# Substitutions in a minibinder against the DED domain of CASP8 and FADD-like apoptosis regulator

The starting design is a helical minibinder of 68 residues with no reliably predicted position on its target, the death effector domain (DED) of CASP8 and FADD-like apoptosis regulator from Pongo abelii.

Target sequence: DYRVLMAEIGEDLDKSDVSSLIFLMKDYMGRGKISKEKSFLDLVVELEKLNLVAPDQLDLLEKCLKNIHRIDLKTKIQK

Starting design: QSAAEREARLVRGIRLSPEEEARVERLSRQLFRWYREHRPGGMSDAEIRRMVRREARDYIARRILAAQ

Predicted structure:
């Protein structure tokens, strides 16, 4: 369910939302790994590689979704 | 273990509205594209397609069940 949940969140995010998330997450990731044309799922994979996101470690993602005013999607994660 | 089997049976029995079916389709396409690009475990396209359809369908059905 974790991967499907991430895909569902990505489905609900528009391009502006994804761009905002990428901007916020640059402080954690360094900037060379994410192209602007990649999906939210690709962003999640990069965060997983950095040990910032995992099935049992979603607090960073929740914080970022709140910061871009998508509390509805943050609530989906808290399930 | 019977609790898990009971949930699985209830999930299989959930009927999806056309709107929910469209959501399953969209999720399946997104997941298929991602898995095909990354190919964990060397899965074929057919294996990926079956997996993502089942995962997306079960996910949506599980959420419906939980909302009852």
């Amino acid at each position: 369910d974790y991967r499907v949940l991430m895909a569902e969140i990505g489905e609900d995010l528009d391009k502006s939302d994804v761009s905002s998330l990428i901007f916020l997450m640059k402080d954690y990731m360094g900037r060379g790994k994410i192209s602007k044309e990649k999906s939210f799922l690709d962003l999640v994979v990069e965060l997983e590689k950095l040990n910032l996101v995992a099935p049992d470690q979603l607090d960073l993602l929740e914080k970022c979704l709140k910061n871009i005013h998508r509390i509805d999607l943050k609530t989906k994660i808290q399930k | 273990q019977s609790a898990a089997e009971r949930e699985a049976r209830l999930v299989r029995g959930i009927r999806l509205s056309p709107e929910e079916e469209a959501r399953v389709e969209r999720l399946s396409r997104q997941l298929f594209r991602w898995y095909r690009e990354h190919r964990p475990g060397g899965m074929s396209d057919a294996e990926i397609r079956r997996m993502v359809r089942r995962e997306a369908r079960d996910y949506i059905a599980r959420r419906i069940l939980a909302a009852q």

All structures and binding effects are computed from models of the complex rather than measured. Each design adds substitutions to the best binder so far, called the template.

## R23N, R26K, H38Y and E55I

These substitutions leave predicted affinity as poor as that of the starting design. Three alter binder helix 2 and the fourth removes a negative charge from helix 3, but neither version docks convincingly enough to compare contacts.

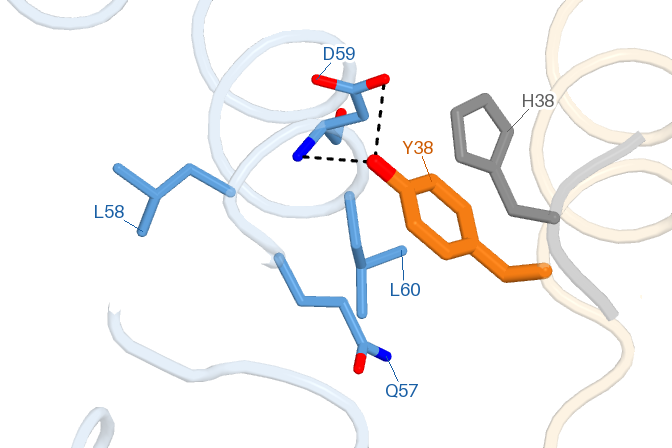
H38Y with target Gln57, Leu58, Asp59 and Leu60, the old binder overlaid on the new pose (old side chain gray, new orange, target residues blue). Throughout, dashed lines are the polar contacts of just the one model drawn; only those that persist from model to model count as bonds in the text.

## Y35D and Y59H

With Y35D and Y59H, predicted binding stays equally poor. Exchanging a tyrosine on each of helices 2 and 3 for a smaller, more polar residue yields no dependable pose, and the starting design remains the template.

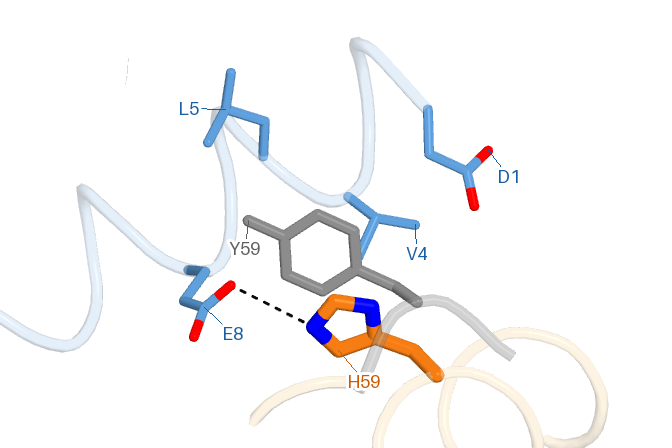
Y59H with target Asp1, Val4, Leu5 and Glu8.

## R23Y, R33E, W34V and E55W

By the model's reckoning, this design binds as poorly as the template. It redistributes aromatic side chains and reverses a charge on helix 2, yet still finds no settled site. None of the substitutions is kept.

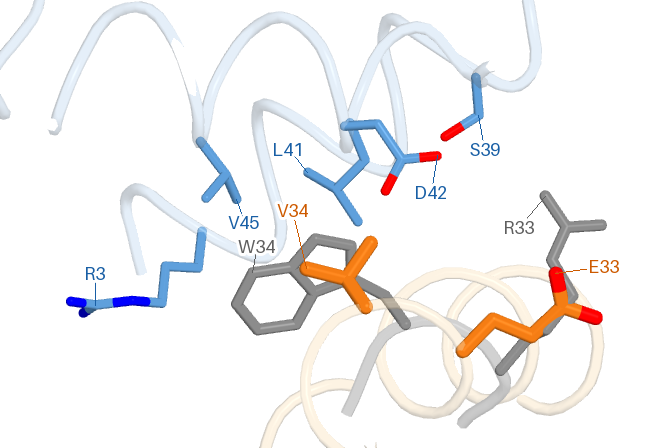
W34V and R33E with target Arg3, Ser39, Leu41, Asp42 and Val45.

## Q30V and H38R

Together, Q30V and H38R raise predicted affinity, and the design becomes the template. Helix 2 now has a defined position, with binder Val30 resting against target Glu11 and binder Arg38 forming a salt bridge with target Asp42.

Arginine is longer and more consistently charged than histidine, which plausibly suits the aspartate, while valine can cover the nonpolar stem of the glutamate. Neither substitution is tested alone, so the gain belongs to the pair.

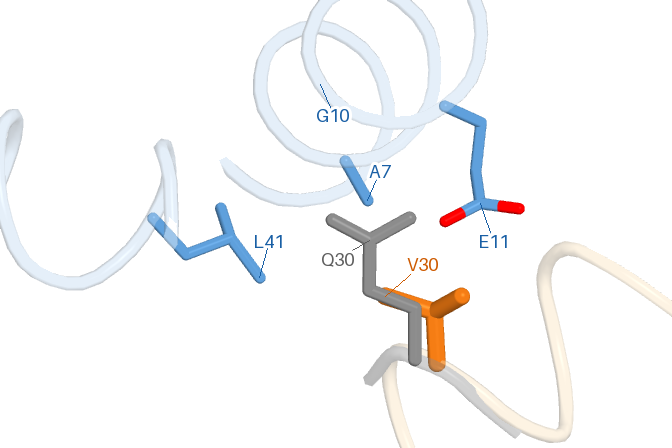
Q30V with target Ala7, Gly10, Glu11 and Leu41.

## R23N, W34I, Y35E and R62V

Predicted binding drops sharply with this set, and the pose becomes uncertain. In the template, binder Arg23 forms salt bridges with target Glu8 and Asp12, and binder Arg62 with target Asp1. Binder Trp34 covers target Arg3, Leu41 and Val45, and binder Tyr35 also meets that arginine. Removing two positive charges and two aromatic side chains probably strips away too much of the interface.

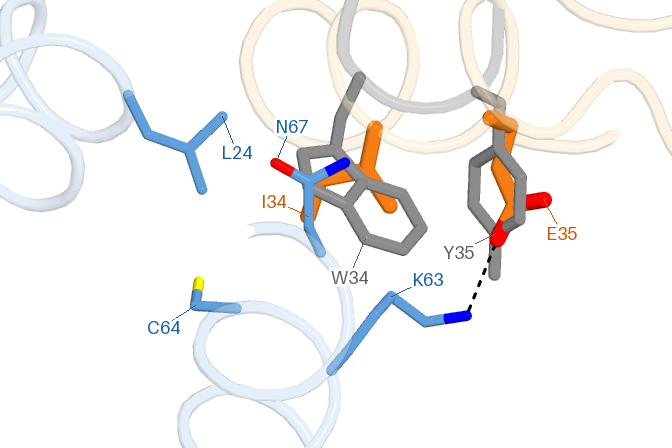
W34I and Y35E with target Leu24, Lys63, Cys64 and Asn67, the old binder overlaid on the new pose.

## R26Y, L27Y, E55M and R63Y

The model rates this design a far weaker binder than the template and cannot place it reliably. Binder Arg26 and Glu55 only graze the target in the template, and binder Arg63 lies near the like charge of target Lys79. Binder Leu27, however, sits against target Ala7 and Glu8, where a tyrosine may be too bulky.

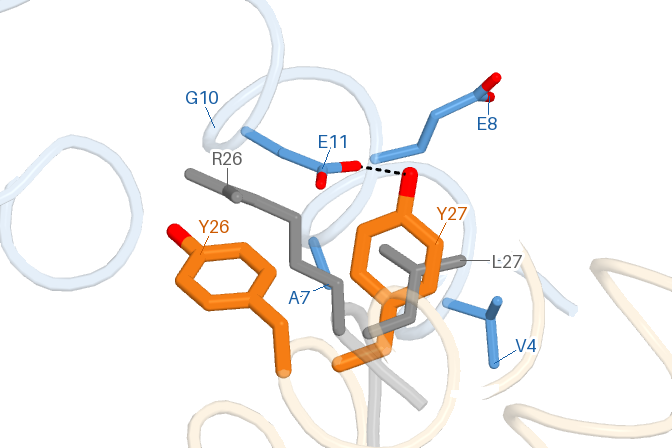
L27Y and R26Y with target Val4, Ala7, Glu8, Gly10 and Glu11.

## E20Q and Y59W

This pair greatly lowers predicted affinity and leaves no trustworthy pose. Binder Glu20 has no lasting target contact in the template, whereas Tyr59 on helix 3 lies across target Asp1, Val4, Leu5 and Glu8, hydrogen bonding to the last. A poor fit of the larger tryptophan is the likelier cause, though it is not isolated.

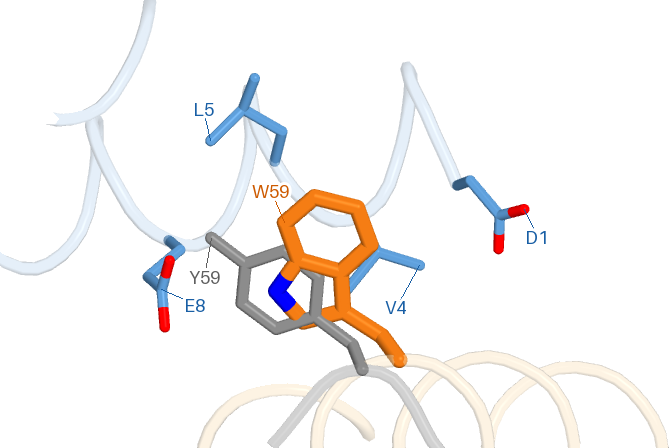
Y59W with target Asp1, Val4, Leu5 and Glu8.

## L10R and R23H

With L10R and R23H, modelled binding goes down slightly, so the template stands. Position 10 on binder helix 1 makes no consistent target contact either way. Binder His23 touches and hydrogen bonds to target Glu8, replacing the arginine's salt bridges to target Glu8 and Asp12, while binder Arg62 gains packing against target Asp1. These contacts may partly offset the lost charge pairing.

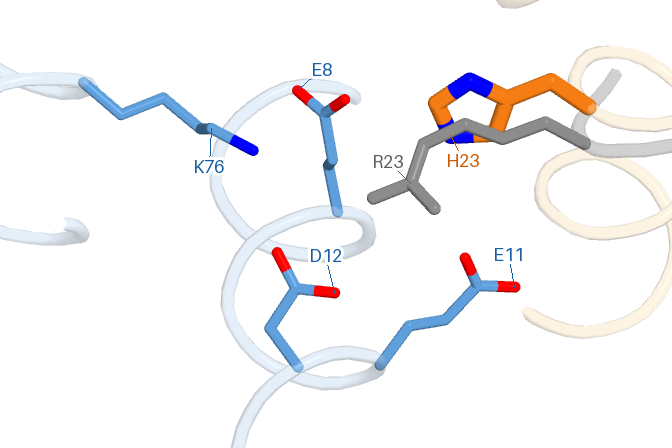
R23H with target Glu8, Glu11, Asp12 and Lys76.

## R23I and R26E

This design is computed to be much weaker than the template, with no well-defined pose. Binder Ile23 cannot form the arginine's salt bridges, and Glu26 puts a negative charge where the template brushes target Glu11. Both changes probably make helix 2 a poorer match for this acidic stretch.

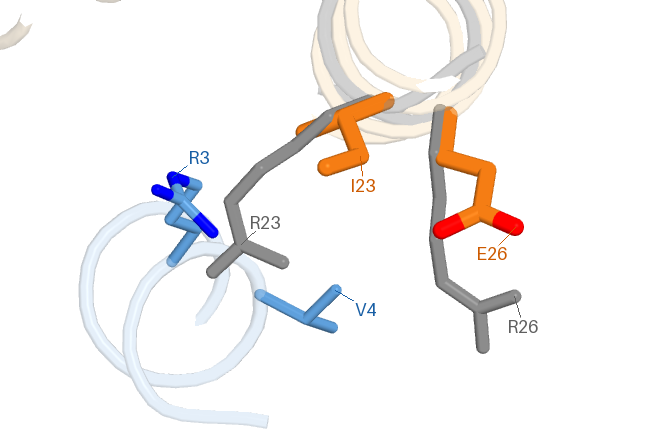
R23I and R26E with target Arg3 and Val4, the old binder overlaid on the new pose.

## W34F and E37K

W34F and E37K increase predicted affinity and are carried forward. Binder Phe34 covers the same target residues as the tryptophan: Arg3, Leu41 and Val45. Binder Lys37 forms a salt bridge with target Asp42, where the glutamate had no steady partner. A second positive charge beside that aspartate is an appealing explanation, although the smaller ring may also fit better.

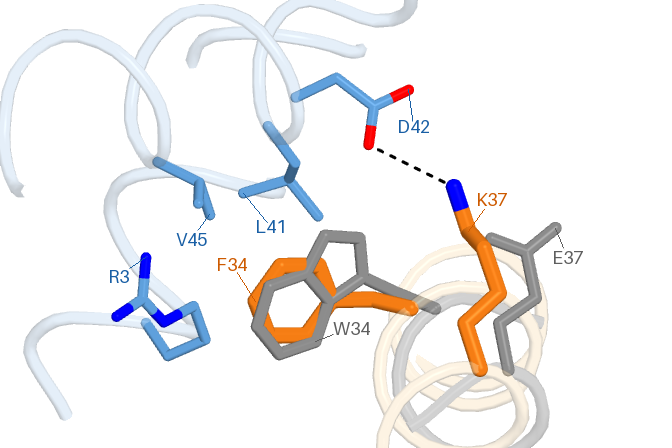
W34F and E37K with target Arg3, Leu41, Asp42 and Val45.

## L27M and L31Y

Expected binding falls steeply with L27M and L31Y, and the binder loses its defined position. The template's two leucines lie in the middle of the contact face of helix 2, Leu27 against target Ala7 and Glu8, and Leu31 against target Arg3, Val4 and Ala7. Close packing around the small alanine may leave little room for longer side chains.

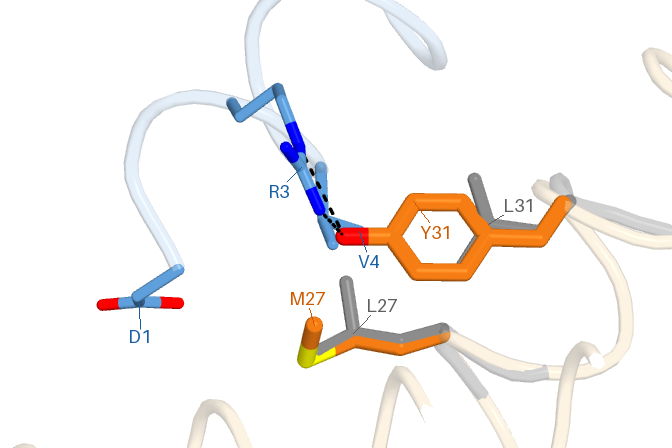
L31Y and L27M with target Asp1, Arg3 and Val4, the old binder overlaid on the new pose.

## R23K, V30K, K37R and R63Q

By the model's estimate, this design binds about as well as the template, which is retained. Binder Lys23 and Arg37 preserve the salt bridges to target Glu8 and Asp42, and binder Lys30 lies against target Glu11 as the valine does. Binder position 63 remains marginal.

Binder Arg26 gains packing and a salt bridge with target Glu11, but Lys23 approaches the like charge of target Lys76. These effects may cancel on a largely conserved interface.

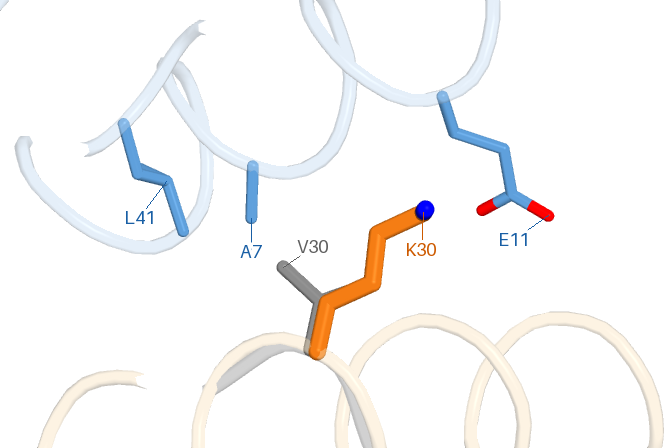
V30K with target Ala7, Glu11 and Leu41.

## R23H, L27I, Y59A and I60V

These four substitutions raise predicted affinity and give the new template. Binder His23 trades a salt bridge with target Glu8 for a hydrogen bond and packing, and binder Ile27 keeps contact with target Ala7 and Glu8. On helix 3, Ala59 reaches only target Asp1 and Val4, and Val60 gives up a glancing contact with target Glu8. Binder Leu31 also loses target Val4.

The contacts, mostly losses, do not explain the gain. Smaller side chains may let the helices seat more comfortably. R23H also appears in an earlier, slightly weaker prediction, so it cannot be assumed to help by itself.

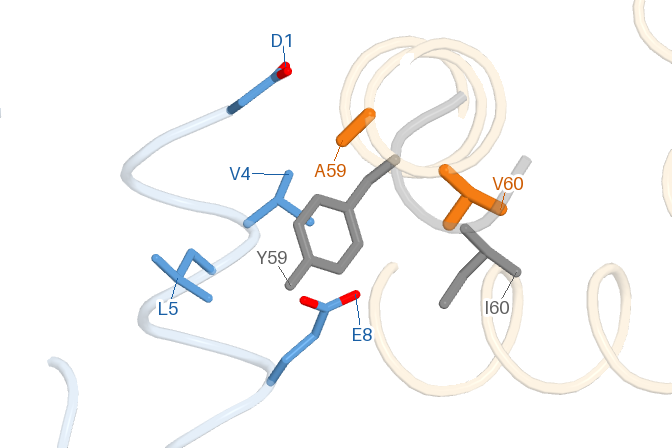
Y59A and I60V with target Asp1, Val4, Leu5 and Glu8.

## H23K, V30H, F34W and R38I

Computed binding declines sharply with this set, and no reliable pose remains. Binder Lys23 and Trp34 both occur in earlier designs that dock, which directs suspicion toward the other two changes. Binder Ile38 cannot form a salt bridge with target Asp42, and binder His30 may sit less well than valine against target Glu11.

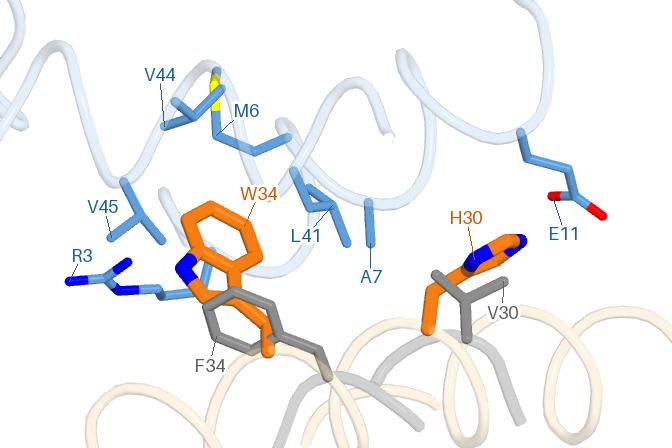
F34W and V30H with target Arg3, Met6, Ala7, Glu11, Leu41, Val44 and Val45.

## F34I and R38D

The model judges this design far weaker than the template, and its placement is uncertain. F34I removes the ring that covers target Arg3, Leu41 and Val45, while R38D turns the partner of target Asp42 into a like charge. Lost packing and repulsion could both contribute.

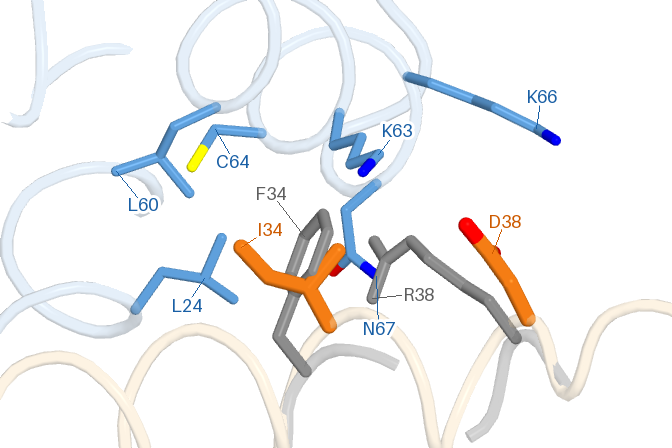
F34I and R38D with target Leu24, Leu60, Lys63, Cys64, Lys66 and Asn67, the old binder overlaid on the new pose.

## H23R, V30F, L31E and F34T

This combination greatly reduces predicted affinity and leaves the pose unresolved. Binder Arg23 is tolerated in earlier templates, so the other changes are likelier causes. Binder Glu31 puts a charge where leucine meets target Arg3 and Ala7, binder Thr34 offers little cover for target Leu41 and Val45, and binder Phe30 adds bulk beside target Glu11.

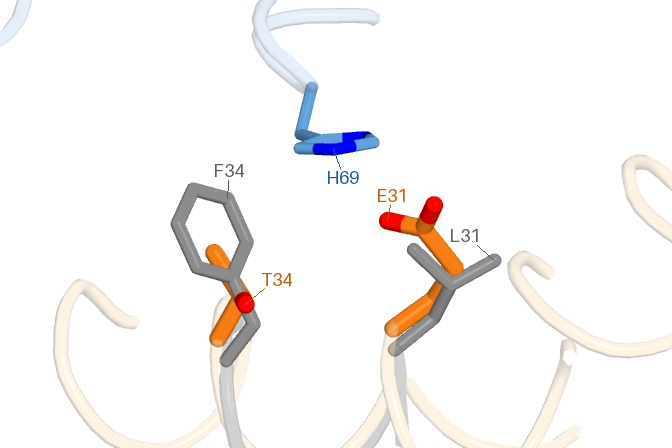
L31E and F34T with target His69, the old binder overlaid on the new pose.

## F34Y and Y35W

With F34Y and Y35W, predicted binding goes down by a large margin, and the template is kept. Binder Tyr34 still covers target Leu41 and Val45 but loses target Arg3, which binder Trp35 contacts as the tyrosine did. Binder Arg38 loses its salt bridge with target Asp42 and rests on target Val45, while binder Arg62 gains packing on target Asp1. The larger rings may be costly because they disturb the neighboring charge pair.

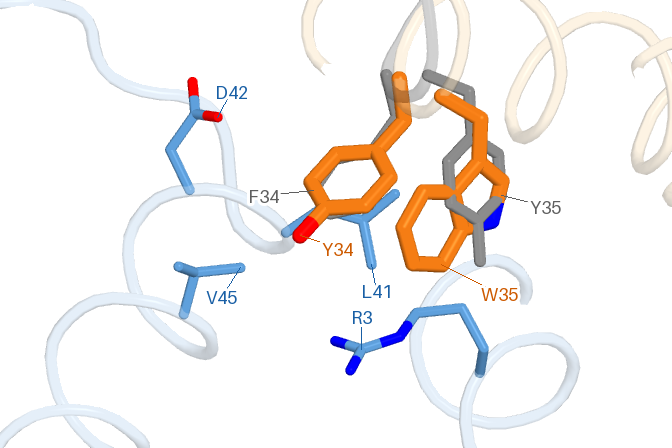
F34Y and Y35W with target Arg3, Leu41, Asp42 and Val45.

## The design combining R23H, L27I, Q30V, W34F, E37K, H38R, Y59A and I60V

The best design overall carries these eight substitutions. It is predicted to bind far better than the starting design, and its interface is modelled with moderate confidence.

Final sequence: QSAAEREARLVRGIRLSPEEEAHVERISRVLFRFYRKRRPGGMSDAEIRRMVRREARDAVARRILAAQ

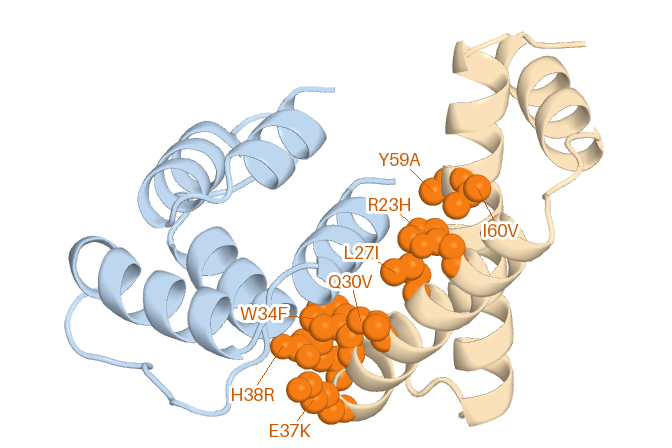
The whole final complex, with the target pale blue, the binder pale orange and side chains that differ from the start as orange spheres.

The predictions favor a binder whose helix 2 presents a compact nonpolar face with polar partners at both ends. That means leucine or isoleucine at 27 and leucine at 31 around target Ala7, valine or possibly lysine at 30 against target Glu11, phenylalanine at 34 over target Arg3, Leu41 and Val45, and tyrosine at 35 beside target Arg3. At one end, binder Arg38 and a lysine or arginine at 37 pair with target Asp42. At the other, histidine, arginine or lysine at 23 engages target Glu8. On binder helix 3, alanine suffices at 59 in the final context, while Arg62 and Arg63 form salt bridges with target Asp1 and Glu8, respectively.

The predictions disfavor designs with tyrosine at binder positions 27 or 31, tryptophan at 59, a nonaromatic residue at 34, or the Tyr34 and Trp35 pair. They also disfavor those that lose Arg38 or bring acidic residues onto the contact face. Because every design changes several residues, these preferences are inferred from combinations.